Side-chain replacements in a nanobody against a LysR family regulator

A phenylalanine on a short helix is the most distinctive residue of the site considered here, on a LysR family transcriptional regulator from Bacillota. Beside it lie a second helix and a pair of strands. The binder is a 114-residue nanobody, numbered sequentially along its chain. Nothing here has been assayed: all structures and effects on binding are model predictions.

Target sequence: MELNQLEYFRTLAQIQHFTQAAKELHITQPALSLSIAKLEDELGVSLFERQGRKVCLNRYGEIFLKRIETALIEIEKGKQELLEELNPV

Starting nanobody: QVQLVETGGGLVQPGGSLRLSCTASGFIDEDDNMTWYRQAPGKQRELVAVIDYSGIDTNYTDSVRGRFTISRDNTKNMVYLQMNSLKPEDTAVYYCNVFFGESWGQGTQVTVSS

Predicted complex (target, then binder):
């Protein structure tokens, strides 16, 4: 499980469109698709379902997103604390 | 709705090659990547290769990278999977679909055995 997979998952969950999400992430659509597929394979469940042309979280995706949002915030806080140590005011 | 027909499977020796074809009919949106999946006996269906609508951008699962090539011909609504250097581990039923598509074709059997 890679940090980028979790960031891609969050972005796709927010935007709900592969083309738009890939554009925001500065990656190709196939790269985003493969990253999501690898994440789902590792978890053993699907996180998304198709609703027409939209891609929406399913129940498992909603559960996972709540935890991942917290985890990514904590990682970012850790990075900010290190930057403040290197550049004290 | 999208209808999918997979062909080109068969029995092949290790190290051999096969070319799979997928005829896709119905509406395909520019947001719809075309994918090849495979399902080995007793295993979950797994993504093998992905190609975008333009046919330029591709990606592959690690186990097939460098051996398989996905391509498409939008004038014929065809998607292809060129499989080289086949291994016994590649034995599966192969399916094509749009990504997150819920309708599946019958698939095409690929068997790699001596």

Initially, CDR3 covers the target's Phe18, CDR1 meets its Thr19, Gln29 and Arg50, and CDR2 rests against its Pro30. From the framework, Leu47 touches target Ala37 and Asp62 pairs with target Lys38. Each step makes one or more replacements in the incumbent, the best design so far.

Predicted binding with D31N, T58Q and N59D holds about level. In CDR1, Asn31 keeps the aspartate's hydrogen bond to target Thr19, though not its packing there. In CDR2, position 58 only grazes target Pro30 either way, and Asp59 lies against target Pro30 and Leu34 as asparagine did. These polar exchanges leave the interface much as it was, and the starting design stays.

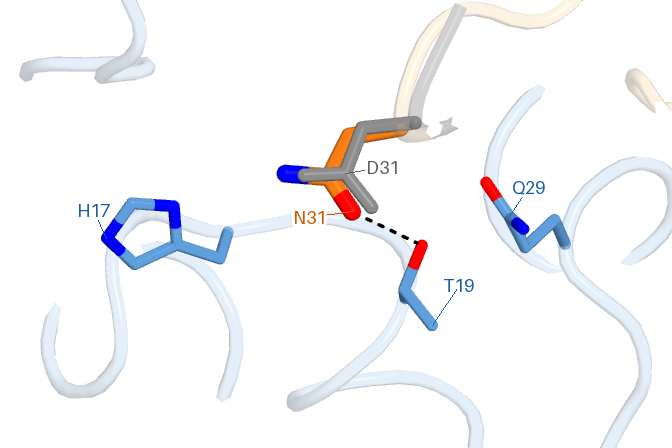
D31N near target His17, Thr19 and Gln29, with the old side chain gray, the new one orange and target residues blue. Each close-up shows one of several predicted models, with close polar atoms joined by dashes; a bond that most other predictions lack is treated as absent in the text.

The variant I51K has lower predicted affinity than the incumbent. Ile51 of CDR2 scarcely reaches target Pro30, yet the lysine variant cannot be placed on the target with confidence. This position usually faces into a nanobody's core, so a buried charge may unsettle the loop.

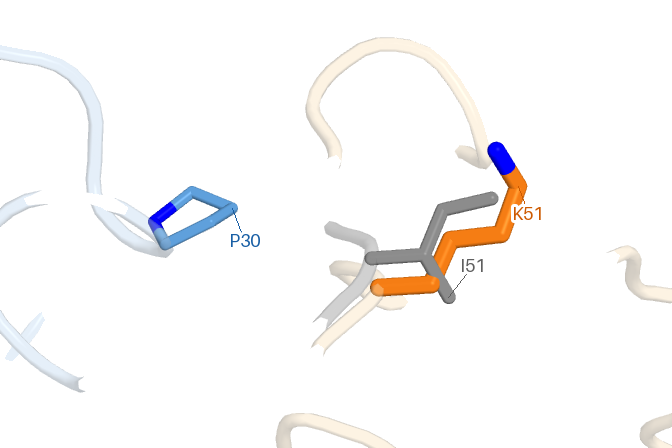
I51K near target Pro30.

When D32E and D57W are introduced, predicted binding is weakened. Asp32 of CDR1 forms a salt bridge with target Arg50, and Asp57 of CDR2 lies on target Thr28 and Pro30. Both replacements add size, but the variant has no reliable pose and neither can be singled out.

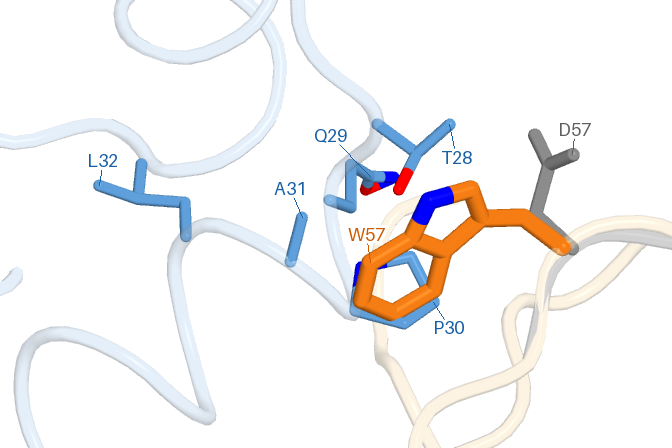
D57W, laid onto the earlier design's pose, near target Thr28, Gln29 and Pro30.

Modelled binding with D32Y, N33Y and F100Q worsens. The set removes Asp32's salt bridge and replaces Asn33, which packs on target Gln29 and hydrogen-bonds to target Ser33. It also puts a polar amide where Phe100 of CDR3 meets the target's Phe18, Glu40, Phe48 and Val55. Crowding in CDR1 and lost hydrophobic contact are both plausible, but no dependable complex emerges to distinguish them.

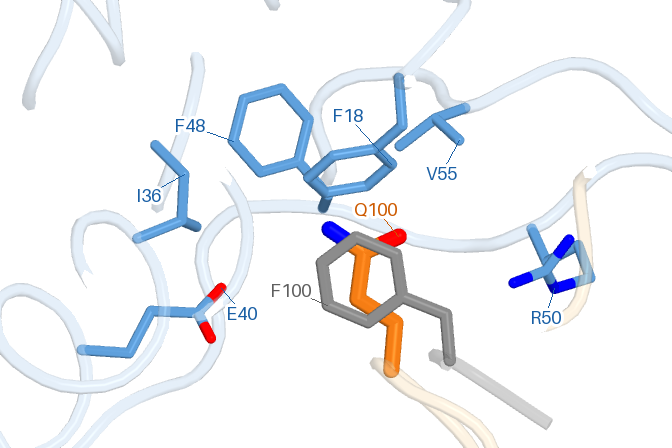
F100Q near target Phe18, Glu40, Phe48 and Val55.

For the variant with N59Q and F100M, predicted affinity is higher. The longer Gln59 adds target Ala31 to the asparagine's contacts with Pro30 and Leu34. Met100 gives up target Glu40 but still covers Phe18, Phe48 and Val55, a greasy patch suited to its flexible, nonpolar side chain. Either may supply the gain, and both enter the incumbent.

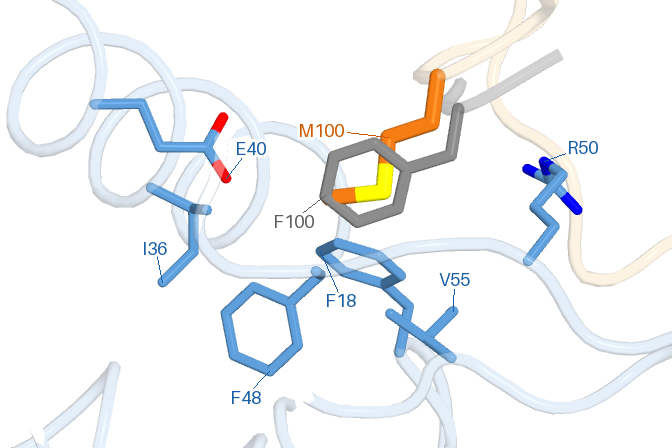
F100M near target Phe18, Phe48 and Val55.

Introducing D31N and D57R weakens computed binding. Asn31 retains the hydrogen bond to target Thr19 but lacks the backbone bond that Asp31 now makes to target Gln29. Arg57 touches target Thr28 and Pro30, as the aspartate does. Since D31N was tolerated in other company, the charge reversal at 57 is a reasonable suspect, though unproven.

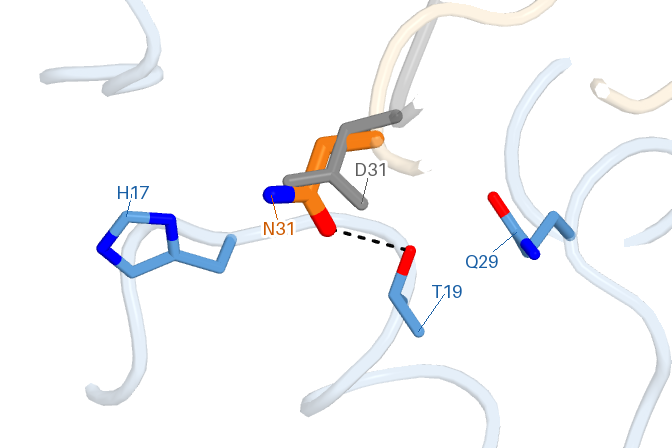
D31N near target His17, Thr19 and Gln29.

Predicted binding with F99M and M100Y improves greatly. In CDR3, Met99 preserves the phenylalanine's packing on target Phe18, Ser33 and Ala37 and its backbone bond to target Arg50. Tyr100 keeps the methionine's hydrophobic partners, reaches target Glu40 and Glu49, and hydrogen-bonds to Glu40. A ring tipped with a hydroxyl suits a nonpolar patch edged by a carboxylate, which probably contributes, although the two replacements are not separated. Both are carried forward.

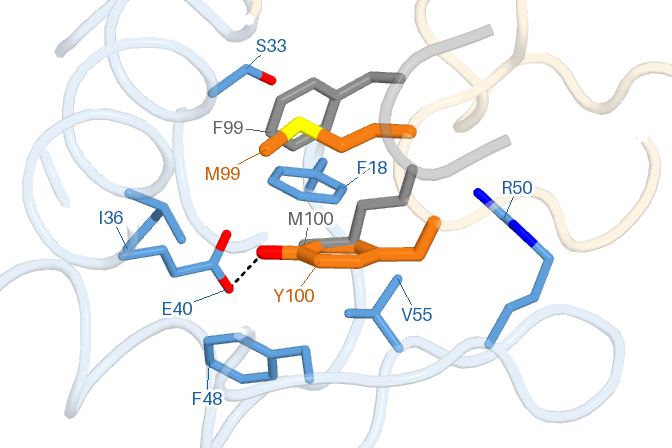
M100Y and F99M near target Phe18, Ser33, Glu40, Phe48 and Val55.

The N33L variant falls below the incumbent in predicted affinity. Leucine packs on target Phe18, Gln29 and Pro30 but cannot make the asparagine's hydrogen bond to target Ser33. Elsewhere, the backbone bonds from Asp31 to target Gln29 and from Met99 to target Arg50 disappear, as does the contact of binder Val50 with target Ser33. The branched side chain seems to push its neighbours out of place.

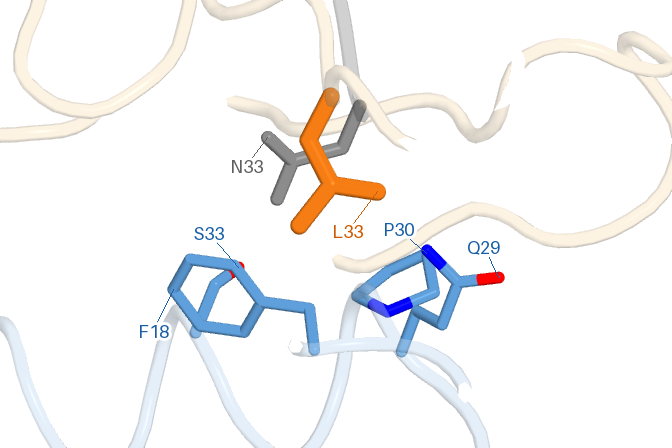
N33L near target Phe18, Gln29, Pro30 and Ser33.

When N33R is introduced, modelled binding is greatly weakened. Arginine keeps the contact with target Gln29 and the hydrogen bond to target Ser33, and adds packing on Phe18, yet Met99 again loses its backbone bond to target Arg50. Taken with leucine, this suggests that room matters more at binder position 33 than that hydrogen bond. A buried positive charge may add to the cost.

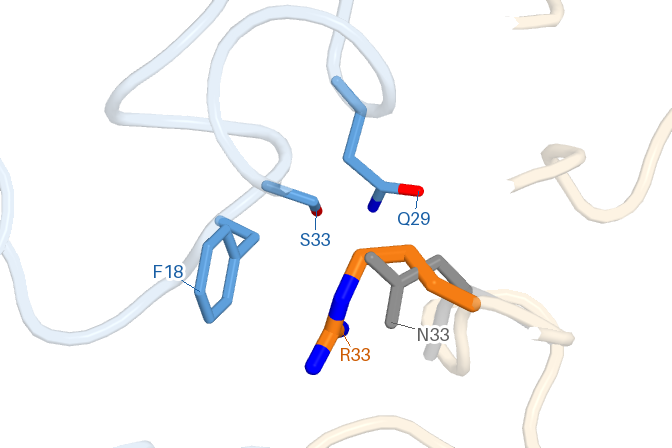
N33R near target Phe18, Gln29 and Ser33.

Predicted binding with D32N improves. The salt bridge to target Arg50 is lost, Asn32 finds no steady partner, and Asp31 gives up its backbone bond to target Gln29, so the contacts do not explain the gain. Removing one charge from the acidic CDR1 loop may ease repulsion within it. Asn32 joins the incumbent.

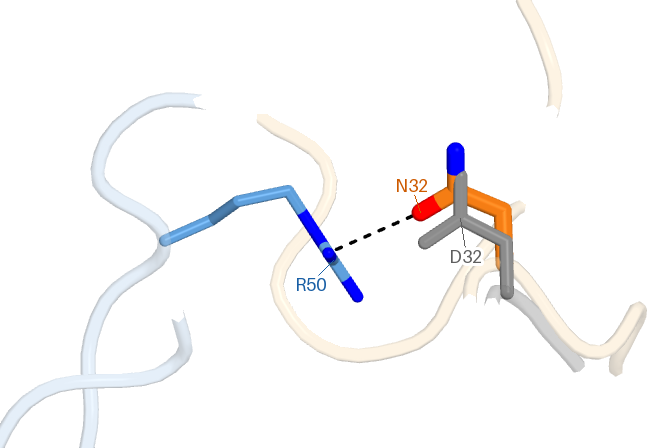
D32N near target Arg50.

The variant carrying F27V, N33G and V98Q has higher predicted affinity. In CDR1, Val27 abandons the phenylalanine's contact with target Arg53, while Gly33 bonds to target Gln29 through its backbone, in place of the asparagine's side-chain bond and packing. In CDR3, Gln98 lies against target Arg50, which valine only brushed. Asp31 and Asn32 now pack on target Phe18, and Asp31 gains a backbone-to-backbone bond with target Thr19. Glycine may let the loop settle closer, in keeping with the cost of bulk at 33, but the credit belongs to the set. All three are kept.

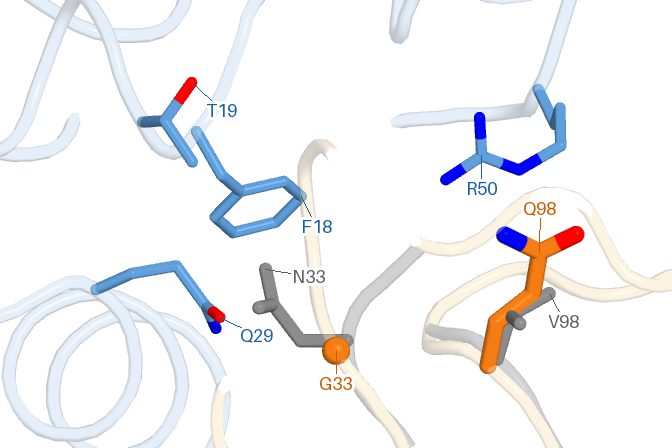
N33G and V98Q near target Phe18, Thr19, Gln29 and Arg50.

Placing D31P in the incumbent weakens predicted binding. Asp31 now packs on target His17 and Phe18 and hydrogen-bonds to the backbone of Phe18 and Thr19 and to the Thr19 side chain. Proline retains only main-chain bonds to Thr19. A carboxylate is well suited to the free amide groups at the start of a helix, and proline's ring offers no substitute.

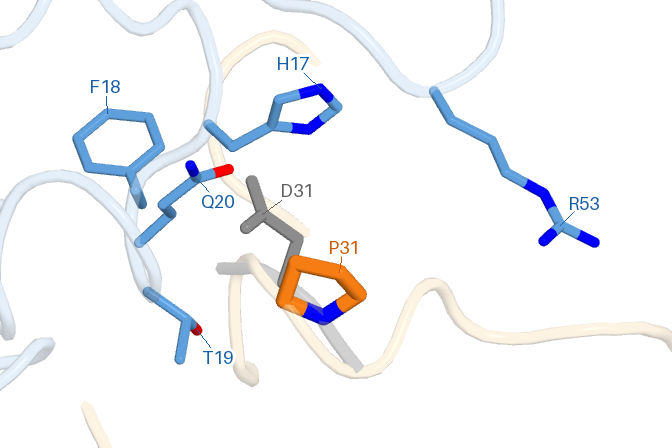
D31P near target His17, Phe18 and Thr19.

Computed binding with D31V and N32H worsens. Val31 packs on target His17, Phe18 and Arg53 but loses the aspartate's side-chain hydrogen bonds. His32 keeps the asparagine's contacts with target Phe18 and Gln29 and adds Arg50 and Arg53. Binder Asp29 and Glu30 form salt bridges with those two arginines respectively, while Met99 loses its backbone bond to Arg50. The new ion pairs apparently do not repay the lost hydrogen bonds.

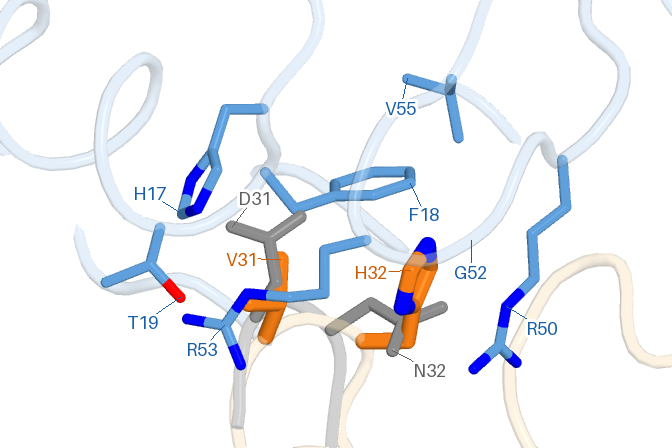
D31V and N32H near target His17, Phe18, Thr19, Arg50 and Arg53.

For D57V, predicted affinity is similar to the incumbent's. Valine rests on target Thr28 and Pro30 just as aspartate does, although Asp31 loses its backbone-to-backbone bond with target Thr19. This contact appears not to need a negative charge. With no clear gain, Asp57 remains.

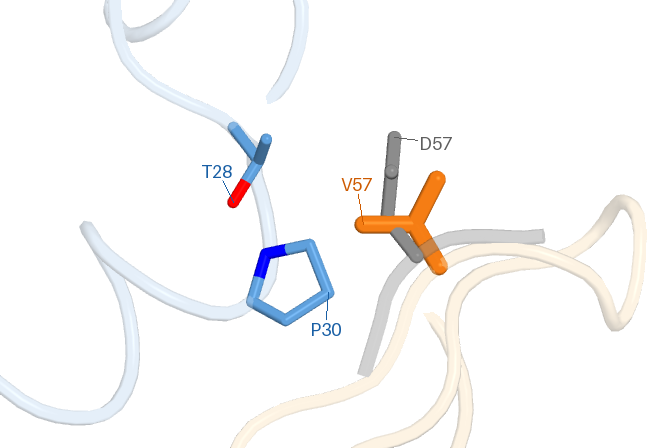
D57V near target Thr28 and Pro30.

When Y100P is introduced, predicted binding is weakened. Proline packs on the target's strands at Phe48, Glu49, Arg50 and Val55, but loses the tyrosine's contact with Phe18 and its hydrogen bond to Glu40. Binder Glu102 gains a contact with target Arg50, while Asp31 draws away from target His17 and Phe18. The short ring seems unable to span the patch, and the disturbance reaches CDR1.

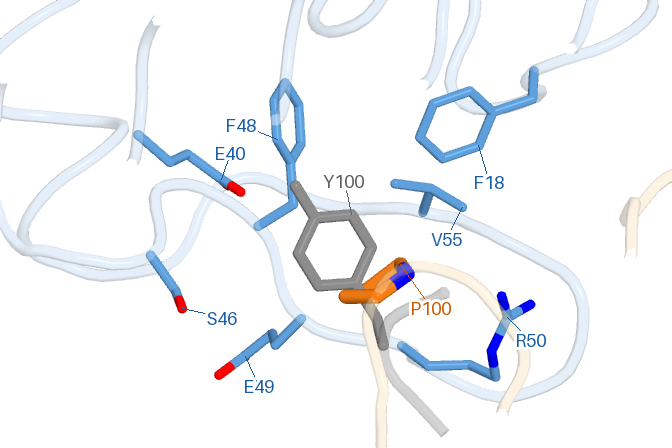
Y100P near target Phe18, Glu40, Phe48 and Val55.

Modelled binding with D31S, N32W and D57P worsens sharply. Serine shortens the side chain that bonds to target Phe18 and Thr19, tryptophan adds bulk where Asn32 meets Phe18, and proline constrains the CDR2 backbone beside target Pro30. The variant has no trustworthy pose, so the loss cannot be apportioned.

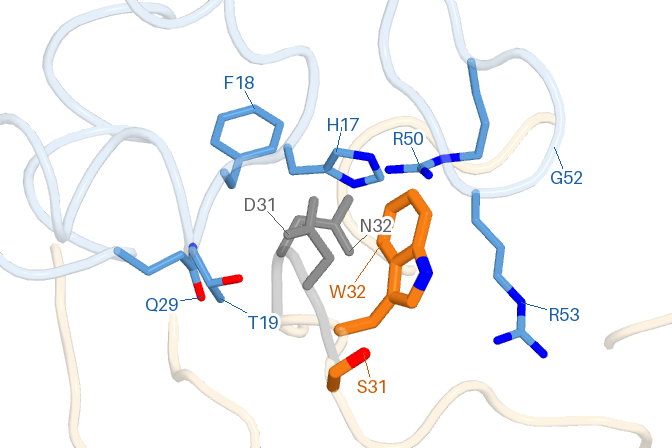
N32W and D31S, laid onto the earlier design's pose, near target His17, Phe18, Thr19 and Gln29.

The best design overall carries F27V, D32N, N33G, N59Q, V98Q, F99M and F100Y. Its interface is modelled with confidence, and it is predicted to bind far better than the starting nanobody.

Final sequence: QVQLVETGGGLVQPGGSLRLSCTASGVIDEDNGMTWYRQAPGKQRELVAVIDYSGIDTQYTDSVRGRFTISRDNTKNMVYLQMNSLKPEDTAVYYCNQMYGESWGQGTQVTVSS

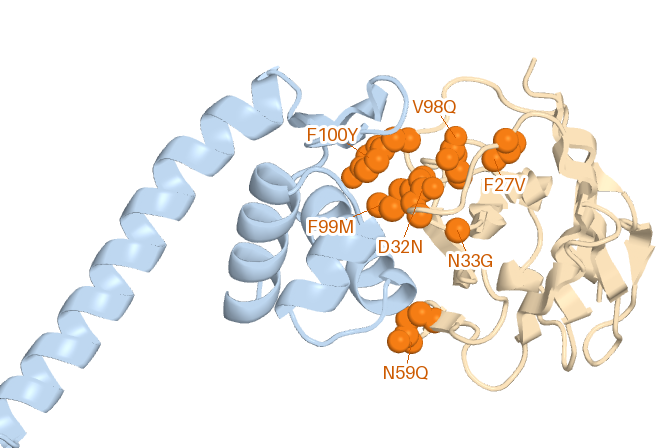
The whole final complex, with the target pale blue, the binder pale orange and side chains that differ from the start as orange spheres.

The predictions favor a binder that surrounds target Phe18 with both CDR1 and CDR3. In CDR3, they favor tyrosine at 100, covering target Phe18 and Phe48 while bonding to Glu40, and a nonpolar residue such as methionine at 99, with its backbone bonded to target Arg50. In CDR1, they favor aspartate at 31 against the target backbone at Phe18 and Thr19, neutral asparagine at 32, and a small residue at 33, where the best design has glycine. Binder Val50, Asp52, Asp57 and Gln59 enclose target Pro30, with valine also tolerated at 57. Gln98, Leu47 and Asp62 complete the interface at target Arg50, Ala37 and Lys38 respectively.

The predictions disfavor leucine or arginine at binder position 33, proline at 31 or 100, and lysine at 51. Large residues at 32 or 57 appear only in losing combinations and call for caution. Salt bridges to target Arg50 are no guarantee of better predicted binding, and close packing with intact backbone hydrogen bonds appears the better guide.